# Mutating a nanobody against a putative NAD(P)H nitroreductase

The nanobody covers a patch of a putative NAD(P)H nitroreductase from Micrococcales where an arginine-rich stretch near the N-terminus, an acidic loop and helix, the end of another helix and a C-terminal loop come together. No experiment stands behind this account: all structures and outcomes are predictions.

Target sequence: MSEYGGPAYRALRRRRSHSKVTEEAPSREELEAYVAAMASVSDHSRMRPWRIIELRGKDRKKLAKGLAKASGEDRGKYIAKMTRAPLVLVIVVSPGDTRKVPLWEQEAVASGVAHLLGLLLHESGWGSIWKSGTHTRSKAVRKALGVRKPEYLLGWLHVGGIPERDRAEKPRKPLDLSRHLSGPG

Starting nanobody: QVQLQESGGGLVQAGGSLRLSCAASGSIYRIVRMGWYRQAPGKEREFVATIFALGIPAYADSVKGRFTISRDNAKNTVYLQMNSLKPEDTAVYYCAVLVLLTPDDEYFHLYWGQGTQVTVSS

Numbering is sequential along each chain and follows no antibody scheme. Every mutation is in the nanobody, and each design is compared with the template, the best sequence up to that point.

## Design 1: valine in place of Leu100, proline in place of Asp104

This CDR3 pair ranks far lower than the starting template. Leu100 originally lies against the target's Arg14, and Asp104 against its Ser2. Valine shortens one side chain and proline restricts the backbone, but the mutant cannot be placed reliably, so neither effect can be traced.

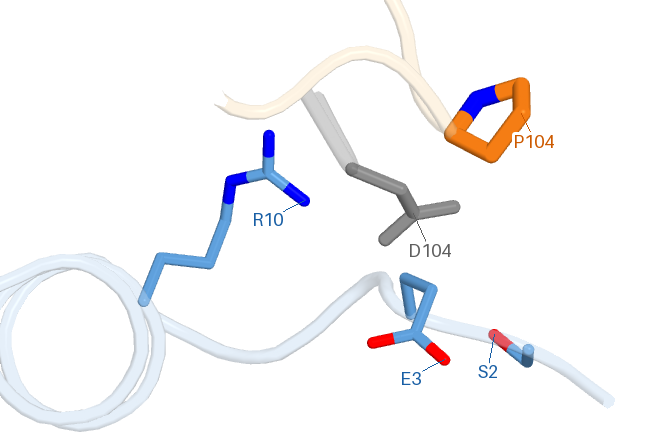
Proline in place of Asp104 near target Ser2, Glu3 and Arg10, with the old side chain gray, the new one orange and target residues blue. Each close-up shows one of several predicted models, with close polar atoms joined by dashes; a bond that most other predictions lack is treated as absent in the text.

## Design 2: valine in place of Pro103, tryptophan in place of Glu106

These CDR3 mutations give a poorer predicted binder. Valine keeps proline's contacts with target Arg10 and Arg14. Tryptophan rests on target Arg13 but lacks glutamate's backbone hydrogen bond to Arg16. The neighboring Tyr107 also loses its packing against target Arg16, Asp166 and Arg167, suggesting a disturbed loop.

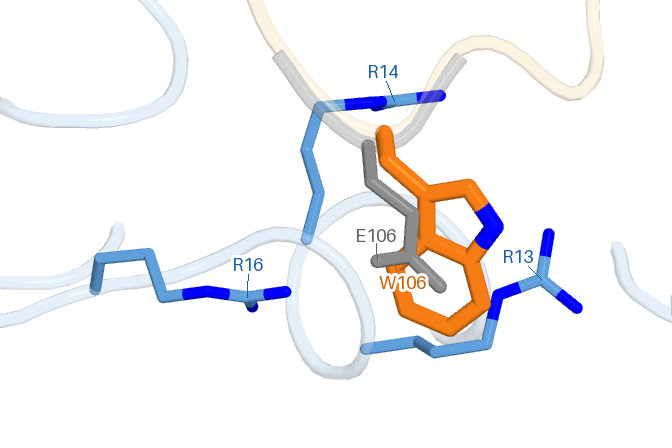
Tryptophan in place of Glu106, with target Arg13, Arg14 and Arg16.

## Design 3: histidine in place of Arg30, tyrosine in place of Thr50

Computed binding goes down. In CDR1, histidine gives up arginine's salt bridge to target Glu123 and finds no lasting partner. In CDR2, where threonine only grazes target Trp126, tyrosine packs against that ring and hydrogen-bonds to Glu30 and the Ala25 backbone. These gains apparently fail to offset the losses, which include the bond from the binder's Pro57 to target Ser27.

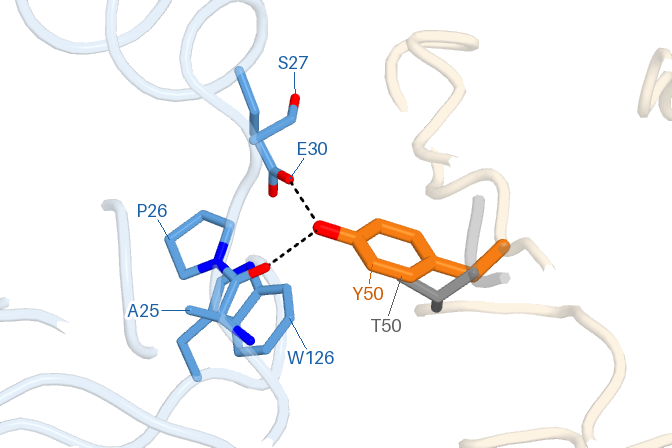
Tyrosine in place of Thr50, with target Ala25, Ser27, Glu30 and Trp126.

## Design 4: threonine in place of Arg33, alanine in place of Leu100

By the model, this design is much less likely to bind. In the template, Arg33 of CDR1 forms a salt bridge with target Glu30, hydrogen-bonds to the Ser124 backbone and lies along Gly125 and Trp126. Threonine lacks that charge and reach, while alanine offers target Arg14 little surface. No dependable binding position emerges, and either mutation could be responsible.

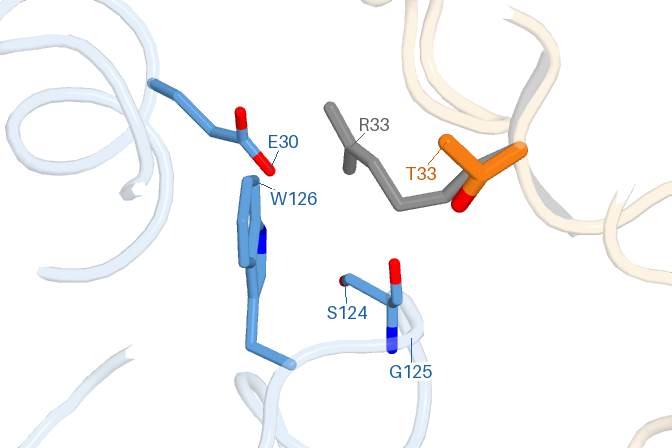
Threonine in place of Arg33, laid onto the template's pose beside target Glu30, Ser124, Gly125 and Trp126.

## Design 5: phenylalanine in place of Arg33, glutamate in place of Thr50

The pair is predicted to be severely damaging. Phenylalanine cannot supply arginine's salt bridge or side-chain hydrogen bonds, and glutamate brings negative charge toward an already acidic part of the target. This explanation is only an inference, since the modelled complex is too uncertain to inspect.

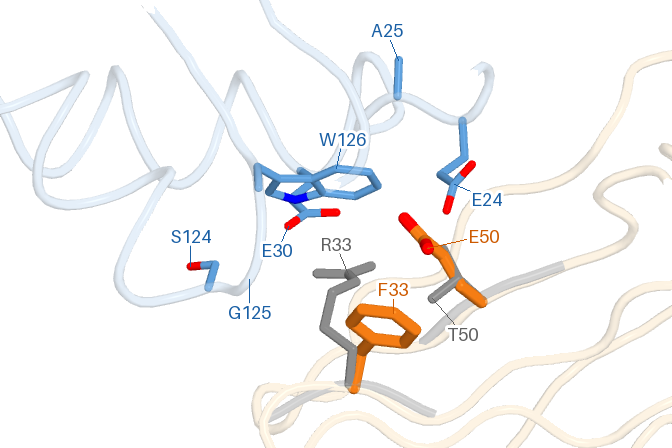
Phenylalanine in place of Arg33 and glutamate in place of Thr50, laid onto the template's pose near target Glu24, Glu30 and Trp126.

## Design 6: proline in place of Asp105

This single CDR3 mutation ranks far lower. Asp105 hydrogen-bonds through its backbone to target Arg14, whereas the mutant has no trustworthy placement. Proline lacks an amide hydrogen and limits backbone angles, so it may break that bond or reshape the loop.

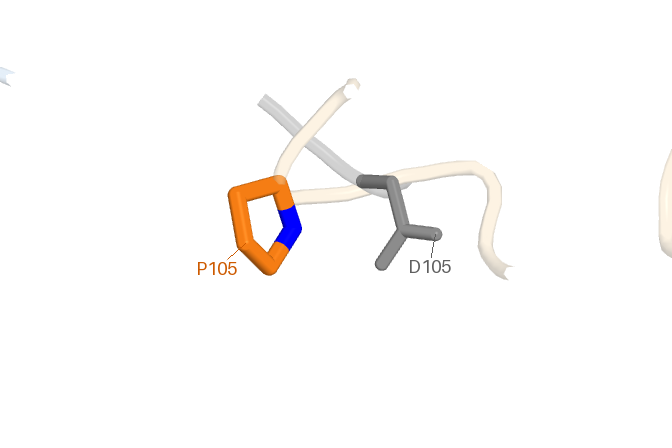
Proline in place of Asp105, with no target residue close enough to be drawn.

## Design 7: alanine in place of Val99, tyrosine in place of Leu110

Computed binding goes up, and both CDR3 mutations enter the template. Position 99 has no consistent target contact before or after. Leu110 meets only target Glu164; tyrosine also lies against Ile162 and hydrogen-bonds to its backbone, while the binder's Trp112 gains contact with Glu164. A ring with a polar tip plausibly suits this partly hydrophobic loop, though alanine may contribute indirectly.

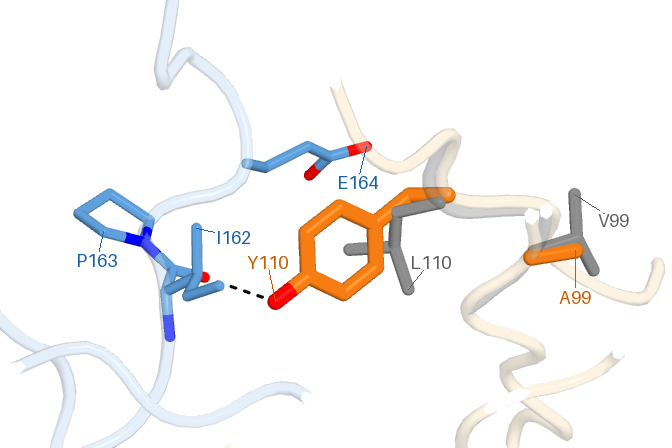
Tyrosine in place of Leu110 and alanine in place of Val99, with target Ile162, Pro163 and Glu164.

## Design 8: tryptophan in place of Tyr107, arginine in place of Tyr110

The result is a poorer predicted binder. Tyr107, in CDR3, contacts target Arg16, Arg167 and Ala168, hydrogen-bonding to the Ala168 backbone; tryptophan keeps only Arg16 and adds Glu169. Arg110 preserves the bond to target Ile162 but loses tyrosine's packing there and on Glu164. Either loss could matter.

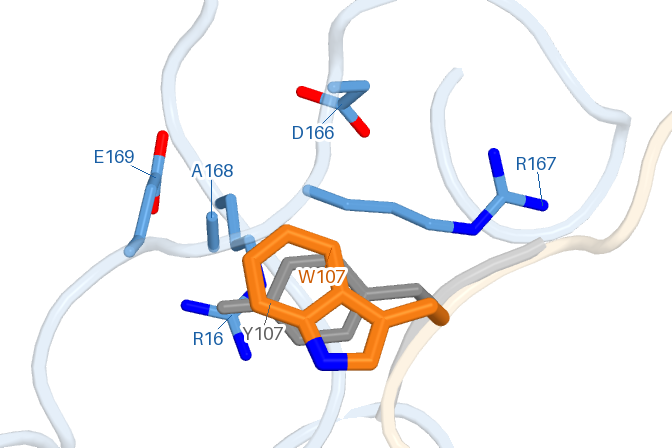
Tryptophan in place of Tyr107, with target Arg16, Arg167, Ala168 and Glu169.

## Design 9: arginine in place of Tyr107

This design ranks lower. Arginine merely brushes target Asp166 and Ala168, giving up tyrosine's packing and hydrogen bond. Farther away, the binder's Phe47 and Thr50 lose contact with target Glu23 and Trp126, respectively, so the cost may not be purely local.

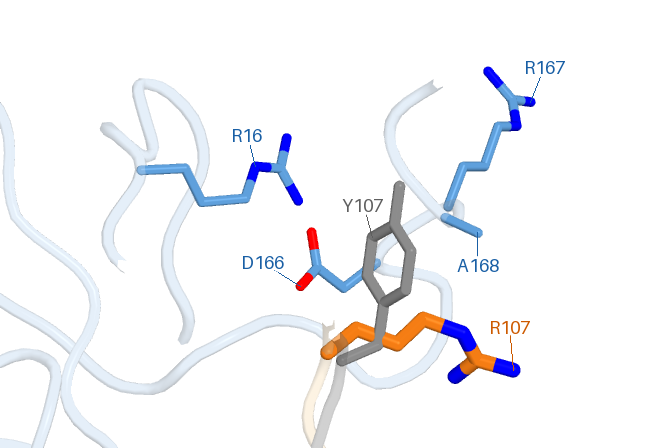
Arginine in place of Tyr107, with target Arg16, Asp166, Arg167 and Ala168.

## Design 10: tyrosine in place of Glu106, alanine in place of Phe108

Computed binding drops sharply. Phe108 of CDR3 normally sits among target Arg14, His122, Gly125 and Ile162; alanine instead makes a backbone hydrogen bond to Arg167. Tyr106 gains packing on target Arg14 and Glu169, but the nanobody shifts and loses framework contacts with Glu23 and Glu24. Removing the phenyl ring may have released an anchor.

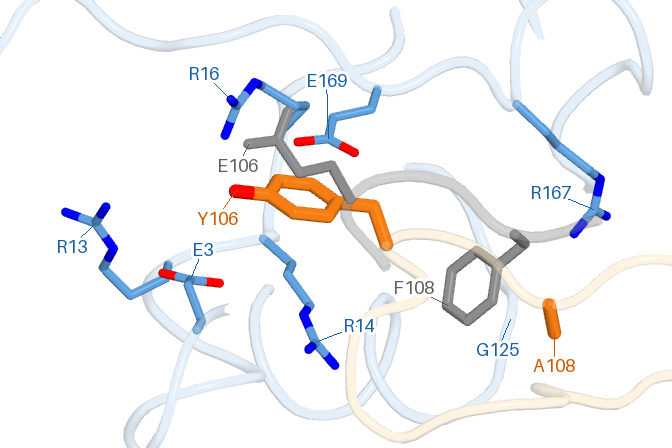
Alanine in place of Phe108 and tyrosine in place of Glu106, with target Arg14, Gly125, Arg167 and Glu169.

## Design 11: leucine in place of Ala58, methionine in place of Phe108

This is a much poorer predicted binder. In CDR2, leucine turns alanine's glancing contact into packing on target Ser27 and Trp126. Methionine keeps target His122 and Gly125 and adds Glu123, but loses Arg14 and Ile162. A flexible chain may fill this site less well than a ring, although leucine could also interfere.

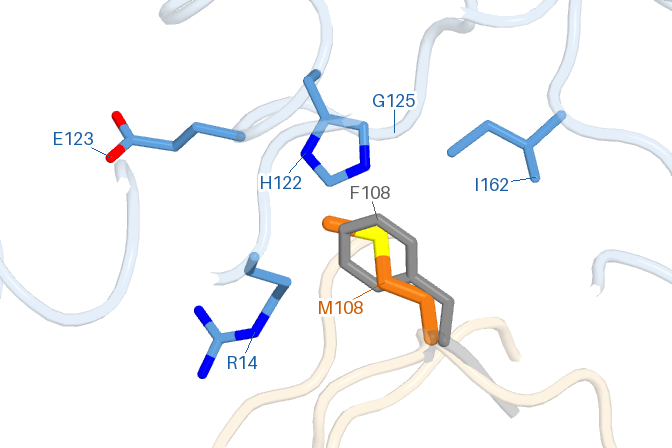
Methionine in place of Phe108, with target Arg14, His122, Glu123, Gly125 and Ile162.

## Design 12: isoleucine in place of Phe52, tryptophan in place of Leu100

The design ranks higher and becomes the template. Isoleucine, in CDR2, meets target Glu30 and Ser124 as phenylalanine does, and tryptophan takes over leucine's contact with Arg14. The binder's Asp104 regains target Ser2, while Phe108 loses Arg14. These contacts do not readily explain the improvement.

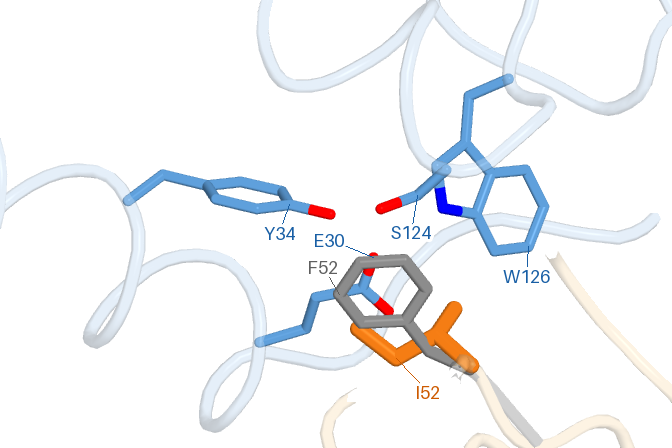
Isoleucine in place of Phe52, with target Glu30, Tyr34, Ser124 and Trp126.

## Design 13: arginine in place of Tyr107

On this template the mutation is predicted to be tolerated, ranking about level, and is not kept. Arginine trades packing on target Arg16 and Arg167 for a hydrogen bond to the Asp166 backbone. Tyrosine here already lacks its bond to target Ala168, so it may have less to lose than in design 9.

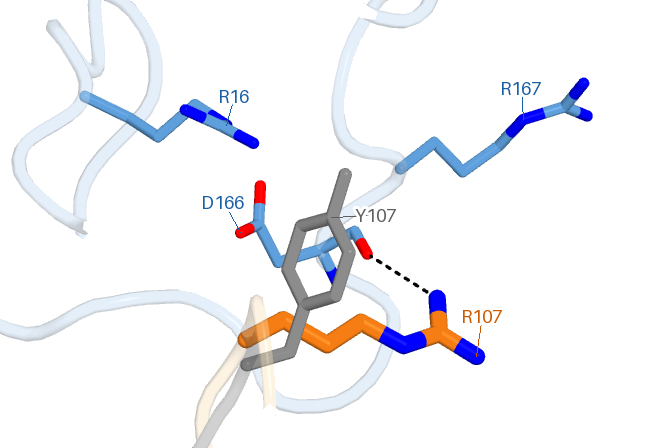
Arginine in place of Tyr107, with target Arg16, Asp166 and Arg167.

## Design 14: leucine in place of Trp100

The reversion is predicted to be advantageous and is carried forward. Both residues contact target Arg14, but leucine lets the binder's Phe108 reach it again, suggesting that tryptophan crowds the site. This design differs from design 7 only by Ile52, so that mutation is favorable in its own right.

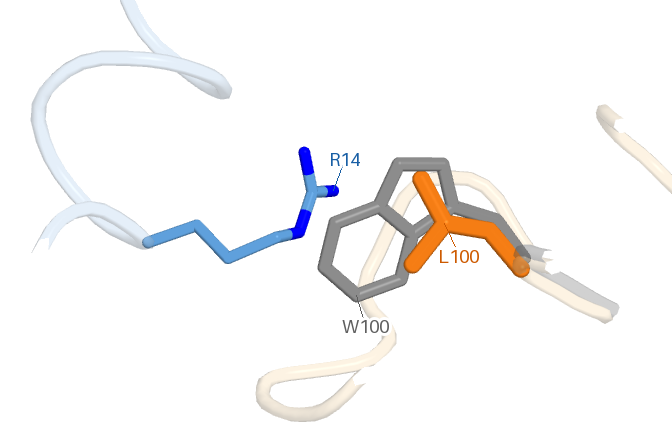
Leucine in place of Trp100, beside target Arg14.

## Design 15: leucine in place of Val32, leucine in place of Phe108

By the model, this pair is less likely to bind. In CDR1, Leu32 loosens valine's contact with target Ser124. Leu108 only skims target Arg14 and Ile162, and the adjacent Tyr107 loses Arg16 and Ala168. Hydrophobicity alone appears insufficient without the matching shape.

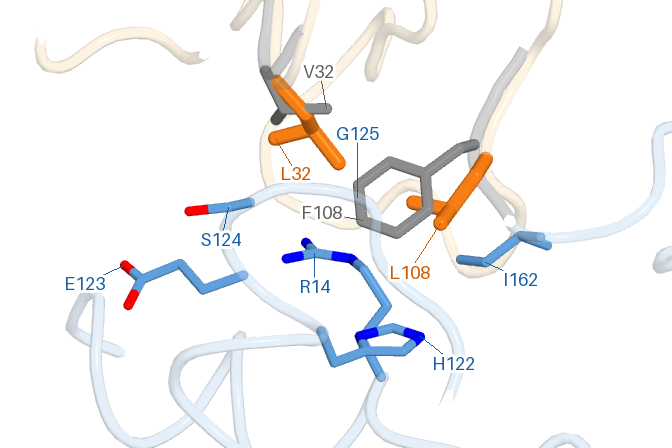
Leucine in place of both Phe108 and Val32, with target Arg14, His122, Ser124 and Ile162.

## Design 16: glutamine in place of Leu98, tryptophan in place of Tyr107

Computed binding is essentially unchanged, and the template stays. In CDR3, glutamine keeps leucine's contact with target Gly125 and adds a hydrogen bond to its backbone, while the binder's Glu106 gains a salt bridge to Arg16. Conversely, position 107 loses target Arg167 and Ala168, and Arg33 loses its bonds to Ser124 and Gly125. The changes may cancel.

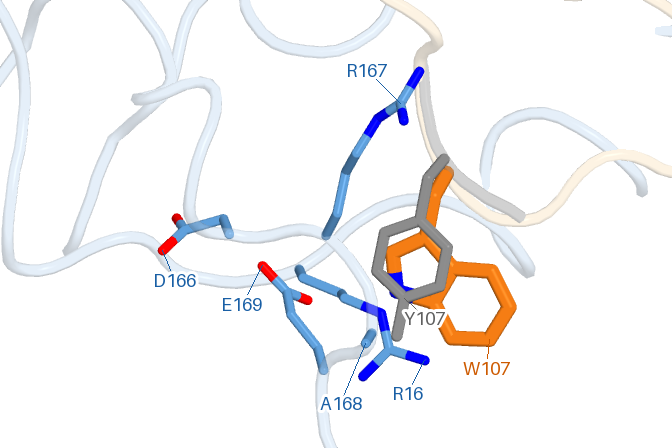
Tryptophan in place of Tyr107, with target Arg16, Arg167, Ala168 and Glu169.

## Design 17: isoleucine in place of Val32, proline in place of Ile56

This design ranks far lower. Position 32 still meets target Ser124, and position 56, in CDR2, still meets Glu29 and Glu30. The contacts leave the drop unexplained; strain from proline is one possibility.

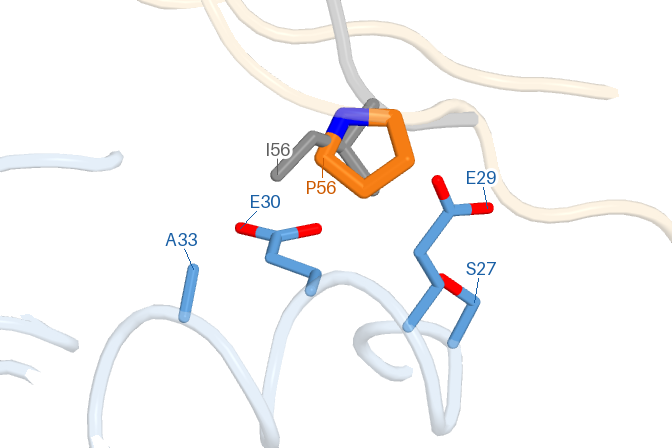
Proline in place of Ile56, with target Ser27, Glu29, Glu30 and Ala33.

## The resulting nanobody and the target's preferences

Design 14 is the best overall, a far better predicted binder than the start, with a confidently modelled interface. It carries isoleucine in place of Phe52, alanine in place of Val99 and tyrosine in place of Leu110.

Final nanobody: QVQLQESGGGLVQAGGSLRLSCAASGSIYRIVRMGWYRQAPGKEREFVATIIALGIPAYADSVKGRFTISRDNAKNTVYLQMNSLKPEDTAVYYCAVLALLTPDDEYFHYYWGQGTQVTVSS

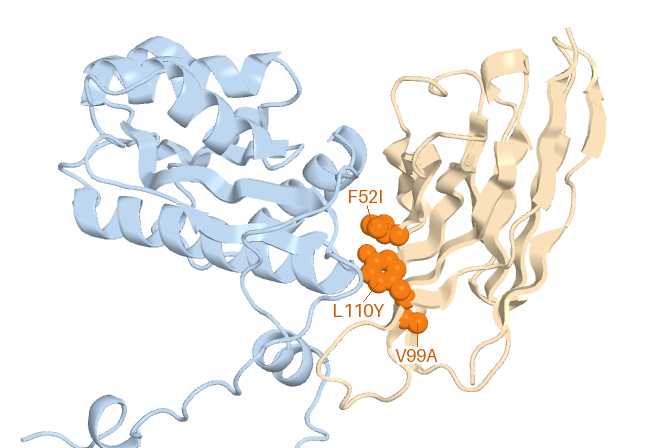
The final complex, with the target pale blue, the nanobody pale orange and side chains that differ from the start as orange spheres.

The predictions favor a CDR3 with leucine at 100 against target Arg14, a phenyl ring at 108 between Arg14, His122, Gly125 and Ile162, and tyrosine at 110 along Ile162 and Glu164. Position 107 is more permissive, although no replacement improves on tyrosine. Elsewhere they favor isoleucine at 52 against target Glu30 and Ser124, and support keeping Arg30 opposite Glu123 and Arg33 along Ser124 to Trp126.

The clearest things to avoid are proline at 105 and tryptophan in place of Leu100. Designs that shrink Leu100, remove either CDR1 arginine or the Phe108 ring, enlarge Val32, or put proline at 56 or 104 also rank lower, but each carries a second mutation, so those warnings are less certain.